Fitting a nanobody to a phage tail collar domain protein

A surface that mixes small helical side chains with exposed backbone and charged loops poses a double problem: a binder must pack closely while giving partners to the polar groups it buries. The target here, a phage tail collar domain-containing protein from Alphaproteobacteria, presented such a surface to a nanobody. All structures and changes in binding below were computed, and none was measured.

Target sequence: MTNAIIRAAALALALGAFPGAPASAQEDYLGKVITVAANFCPRGTLPADGRLLPIAQYTALFSLLGTQYGGDGRTTFSLPDLAGATASANGRALKHCVVGEGIYPSRS

Starting nanobody: QLQLVESGGGLVQAGGSLRLSCTASGSSPLLGWFRQGPGKEREFVAVINDDAGRIYYVDSVKGRFTISRDNAKNTLYLQMNSLKSEDTAVYYCAAINKGSSRPDYWGKGTRVTVSS

Residues are numbered sequentially along each chain, without an antibody numbering scheme, and every substitution belongs to the binder. The nanobody's framework and complementarity-determining regions (CDRs) initially lay against the target's largely helical stretch from Ile55 to Leu64, also reaching its loop residues Arg74 and Tyr104. Each mutant was compared with the parent sequence, meaning the best design up to that point.

1. Asn49Tyr/Asp51Glu/Gly53Tyr enlarged three CDR2 residues. Asn49 had rested on target Tyr104, while Asp51 and Gly53 grazed target Arg107. The mutant ranked lower and was set aside. It could not be placed reliably on the target; the added rings may have crowded the loop, but no single substitution could be blamed.

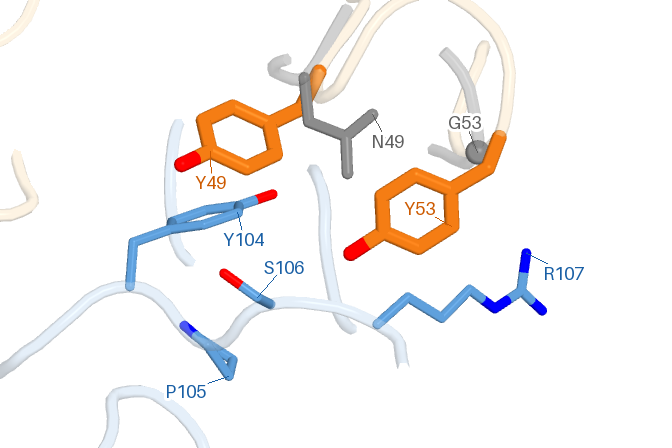
Asn49Tyr and Gly53Tyr are shown near target Tyr104 and Arg107, with old side chains gray, new ones orange and target residues blue. In every panel, a dashed line is a polar contact in that particular model; some don't hold up in repeat predictions, and the text doesn't count them.

2. Gly99Gln added a polar side chain in CDR3, where glycine had lightly touched target Glu101 and Gly102. Predicted affinity decreased. No dependable structure of the complex emerged, so the contacts offered no explanation.

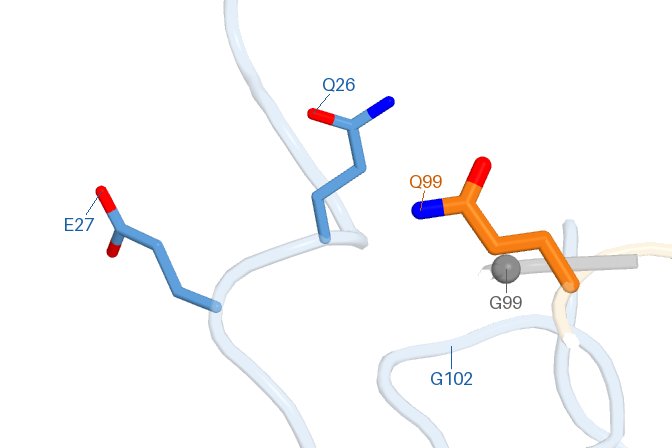
Gly99Gln is shown beside target Gln26, Glu27 and Gly102.

3. Leu30Ile/Gly53Asn/Tyr56Phe altered CDR1 and the CDR2 region. Leu30 had contacted target Ala60, Ser63 and Tyr104, Gly53 had skimmed Arg107, and Tyr56 had lain against Phe62, Ser63 and Gly66. The ranking was essentially unchanged, and the parent sequence stayed. Ile30 kept target Ala60 and Tyr104, Asn53 remained peripheral, and Phe56 covered target Ser63 through Gly66. The tyrosine hydroxyl thus seemed dispensable in this background.

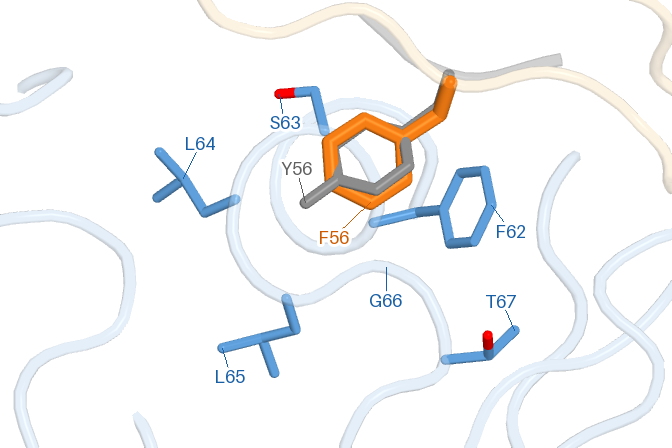
Tyr56Phe is shown against the target segment from Phe62 to Thr67.

4. Leu30Lys/Tyr56Arg/Ser100Phe replaced two residues that met target Ser63 and its neighbors, along with a CDR3 serine that just reached target Ala60. The calculation strongly disfavored this mutant and gave no trustworthy binding geometry. Positive charges in packed positions would be costly to strip of water, a plausible cause, although the new phenylalanine could also have contributed.

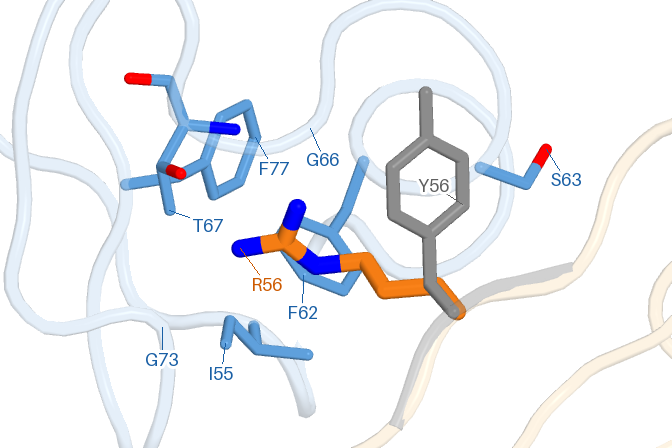
Tyr56Arg is overlaid on the parent's pose near target Phe62, Ser63 and Gly66.

5. Arg102Leu exchanged a CDR3 arginine, which had leaned on target Gln57, for a shorter, nonpolar residue. The mutant underperformed in silico. Its placement was uncertain, but leucine may have been a poorer neighbor for the polar glutamine.

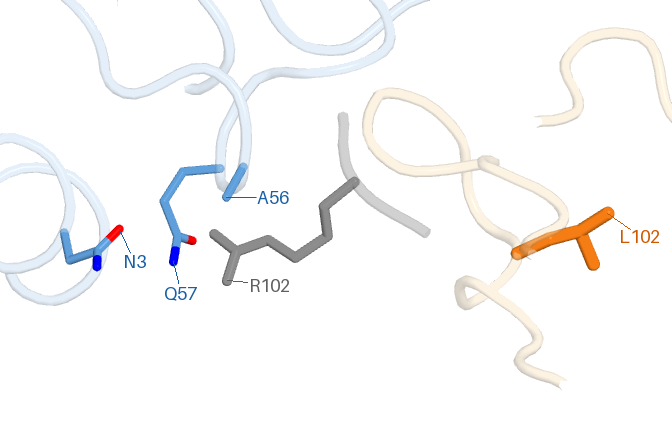
Arg102Leu is overlaid on the parent's pose near target Ala56 and Gln57.

6. Val47Ser/Tyr56Trp/Ile96Phe changed residues facing the helical stretch. Val47 had touched target Ser63, Tyr56 had covered Phe62, Ser63 and Gly66, and Ile96, at the base of CDR3, had met Thr59. Predicted affinity decreased sharply, and no reliable complex was obtained. Shrinking one side chain while enlarging two probably spoiled the fit.

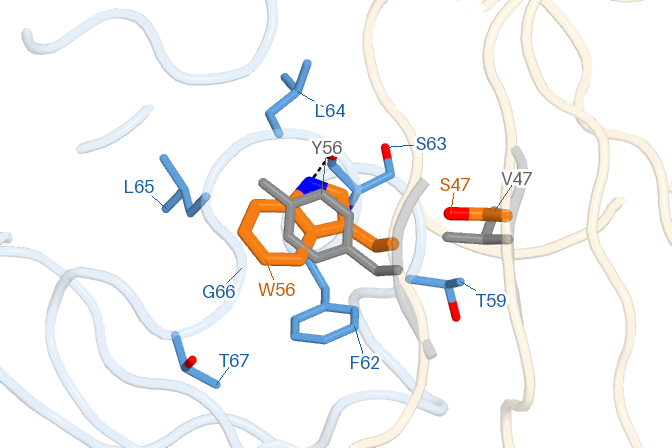
Tyr56Trp and Val47Ser are shown with target Thr59, Phe62, Ser63 and Gly66.

7. Ser101Arg lengthened a CDR3 residue that had hydrogen-bonded to the backbone of target Gln57 and, through its own main chain, to those of Thr59 and Ala60. This mutant ranked below the parent sequence. Its contacts could not be assigned with confidence, but such a close approach of backbones probably left little room for arginine.

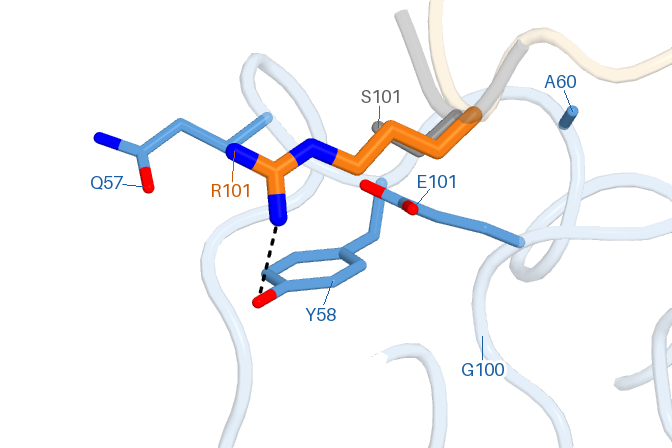
Ser101Arg is shown among target Gln57, Tyr58, Ala60 and Glu101.

8. Gly99Arg/Pro103Ile replaced two CDR3 residues with only marginal contacts, the glycine near target Glu101 and Gly102 and the proline near Ala56 and Thr59. The calculation favored the pair, and both entered the parent sequence. Arg99 formed a salt bridge with target Glu27 and a main-chain hydrogen bond with Gly102, while Ile103 settled against Ala56. Elsewhere, binder Phe34 shifted from target Thr59 to Ile55, binder Glu41 reached Thr75, and binder Ser101 lost its bond to Gln57. Either substitution could have supplied the gain.

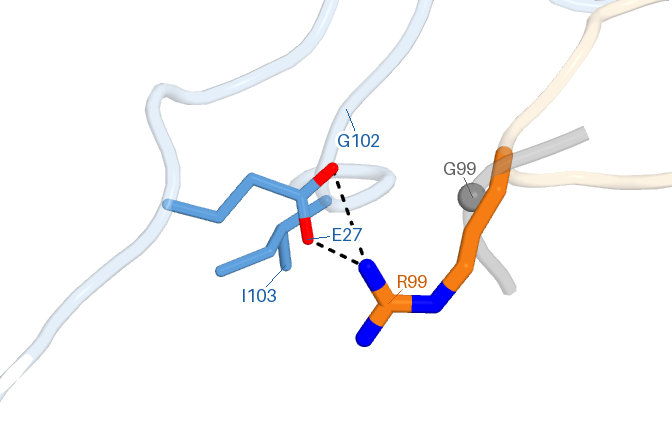
Gly99Arg is shown with target Glu27, Gly102 and Ile103.

9. Pro29Tyr changed a CDR1 residue that had no persistent contact with the target. Predicted affinity increased, and the substitution was carried forward. Tyr29 made no lasting contact either, so the interface did not explain the gain; removing proline may have altered the loop's preferred shape.

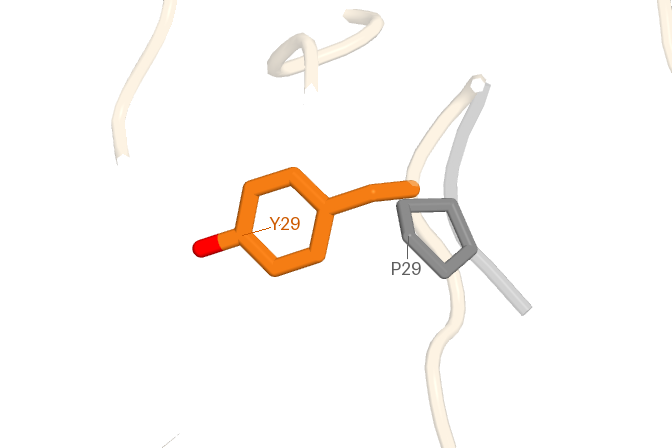
Pro29Tyr is shown with no target residue close enough to draw.

10. Ser100Lys/Ser101Glu/Arg102Ser rewrote the middle of CDR3. Ser100 had brushed target Gly100 and Glu101, and Arg102 had grazed Gln57. Ser101 had nestled against target Tyr58 and Ala60, bonding to the backbone of Thr59 and Leu61. The mutant ranked far lower. The new glutamate contacted target Leu30, Tyr58, Leu61 and Gly100 without those hydrogen bonds, while its neighbors stayed peripheral. Lost bonds and a carboxylate among nonpolar groups were the likeliest costs.

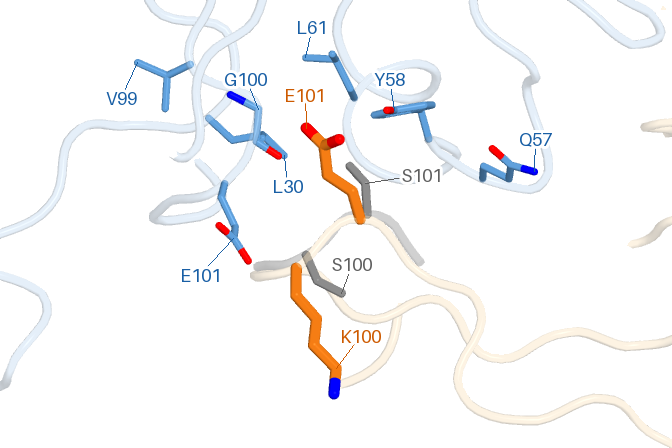
Ser101Glu and Ser100Lys are shown near target Leu30, Tyr58, Leu61 and Glu101.

11. Arg99Leu replaced the arginine that paired with target Glu27 and bonded through its main chain to Gly102. In silico, the mutant underperformed by a wide margin. Leu99 kept the backbone bond but lost the salt bridge, apparently offering no packing in exchange.

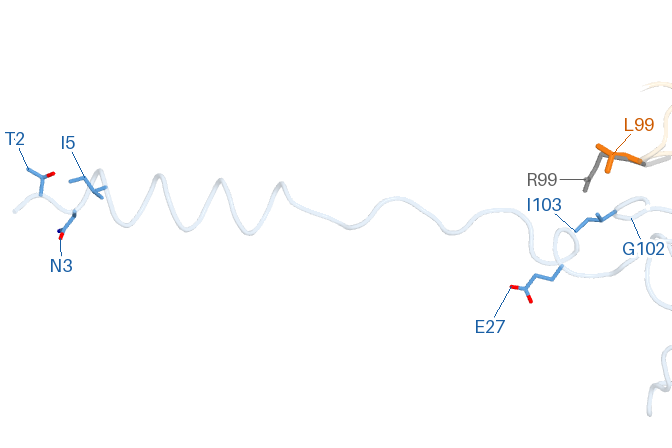
Arg99Leu is shown with target Ile5, Glu27 and Gly102.

12. Ser101Phe put an aromatic ring where serine had fitted against target Tyr58 and Ala60 and bonded to the adjacent backbone. A large decrease in predicted affinity followed, with no credible bound arrangement. Together with the arginine and glutamate mutants, this suggested a size limit that applied regardless of charge.

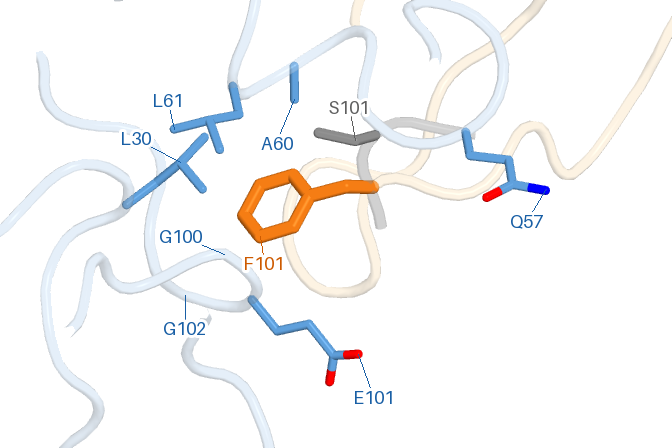
Ser101Phe is shown among target Leu30, Ala60, Leu61 and Gly100.

13. Ile96Gln/Arg99Tyr/Ser100Asn changed the isoleucine lying on target Thr59 and Ala60, the arginine paired with Glu27, and the serine skirting Gly100 and Glu101. The combination was heavily disfavored by the calculation. Gln96 made only glancing contacts, and Tyr99 and Asn100 held none steadily. The nanobody shifted, so that its Tyr29 and Leu31 met the target while its Leu30 and Lys98 lost their packing. CDR3 had apparently stopped anchoring the earlier orientation.

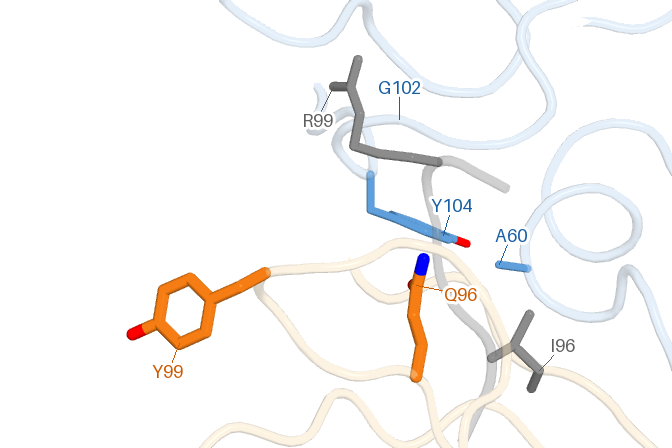
Arg99Tyr and Ile96Gln are shown near target Ala60, Gly102 and Tyr104, with the parent overlaid on the mutant's pose.

14. Asn49Ser/Arg99Phe/Ser100Thr altered the asparagine that now hydrogen-bonded to target Tyr104, the arginine bridging to Glu27, and the serine bordering Gly100 and Glu101. This mutant outperformed the parent sequence in silico and replaced it. Phe99 spread over target Glu27, Glu101 and Gly102 and preserved the backbone bond. Ser49 still touched target Tyr104, Thr100 remained marginal, and binder Tyr56 gained a hydrogen bond to the backbone of target Thr67. The flat ring may have compensated for the salt bridge where leucine could not, although its contribution was not isolated.

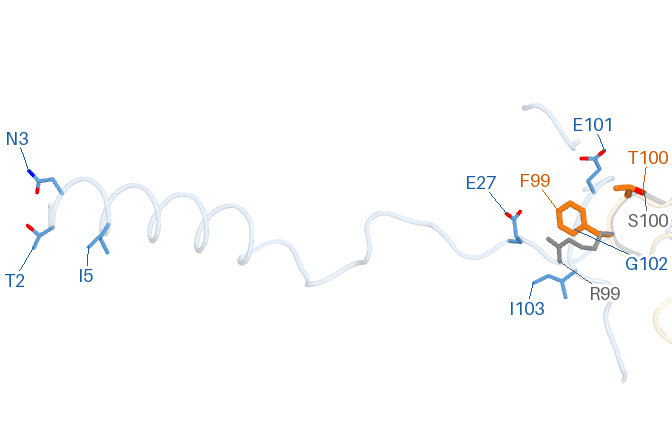
Arg99Phe and Ser100Thr are shown with target Glu27, Glu101 and Gly102.

15. Ser49Phe/Arg54Tyr/Tyr56Gln remodeled the CDR2 region. Ser49 had touched target Tyr104, Arg54 had sat near the similarly charged Arg107, and Tyr56 had contacted Phe62, Gly66 and the Thr67 backbone. The mutant ranked lower. Phe49 kept target Tyr104, while Tyr54 removed the like-charge pairing, met target Ser63, Leu64 and Arg107, and bonded to the Leu64 backbone. Gln56 bonded to target Ser63 but gave up the tyrosine's contacts, a loss that may have outweighed those gains.

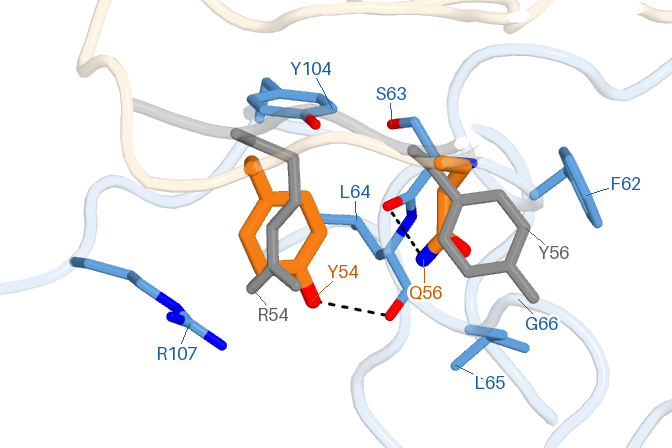
Arg54Tyr and Tyr56Gln are shown with target Phe62, Ser63, Leu64 and Arg107.

16. Ile96Gln/Thr100Ile exchanged the isoleucine against target Thr59 and Ala60 and the threonine at the edge of Gly100 and Glu101. Predicted affinity decreased steeply. Gln96 scarcely reached target Ala60, Ile100 had no stable partner, and binder Ser101 lost a hydrogen bond to the Ala60 backbone. Ile96Gln also appeared in mutant 13, which pointed to lost nonpolar packing, though it was never tested alone.

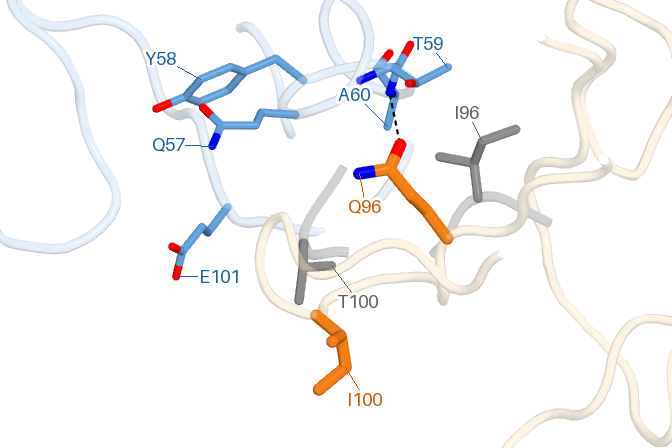
Ile96Gln and Thr100Ile are shown near target Thr59, Ala60 and Glu101.

The best design overall was mutant 14, which ranked far above the start in the calculation and carried Pro29Tyr/Asn49Ser/Gly99Phe/Ser100Thr/Pro103Ile.

Final nanobody: QLQLVESGGGLVQAGGSLRLSCTASGSSYLLGWFRQGPGKEREFVAVISDDAGRIYYVDSVKGRFTISRDNAKNTLYLQMNSLKSEDTAVYYCAAINKFTSRIDYWGKGTRVTVSS

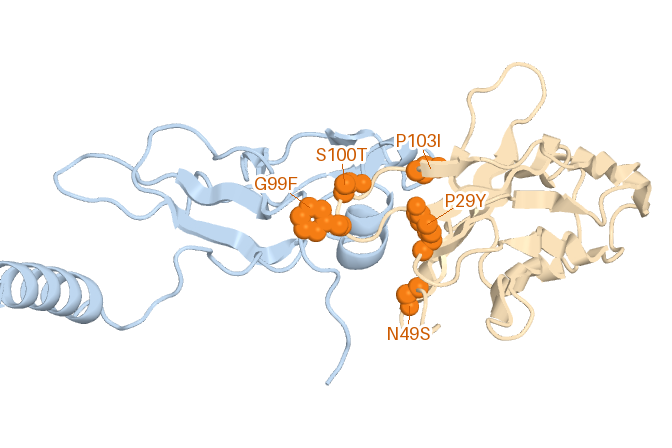
The whole final complex is shown with the target pale blue, the binder pale orange and the side chains that differ from the start as orange spheres.

For this target, the predictions favored a binder that covered the helical stretch with nonpolar and aromatic side chains. Binder Leu30, Phe34, Phe44, Val47, Ile96 and Ile103 supplied that surface, with a salt bridge from binder Glu43 to target Arg74 alongside. Binder position 56 suited tyrosine and, in one combination, tolerated phenylalanine. In CDR3, the preferred arrangement was a small serine at 101, hydrogen-bonded to the helix backbone, and a residue at 99 that engaged target Glu27 while bonding to Gly102, as arginine and phenylalanine did. Tyrosine at binder position 29 was favored without steady contact.

The predictions argued against large residues at binder position 101, glutamine or leucine at 99, and leucine at 102. Less certainly, because the substitutions came in groups, they also disfavored replacing Ile96, placing positive charges at 30 and 56, and introducing aromatic bulk at 49.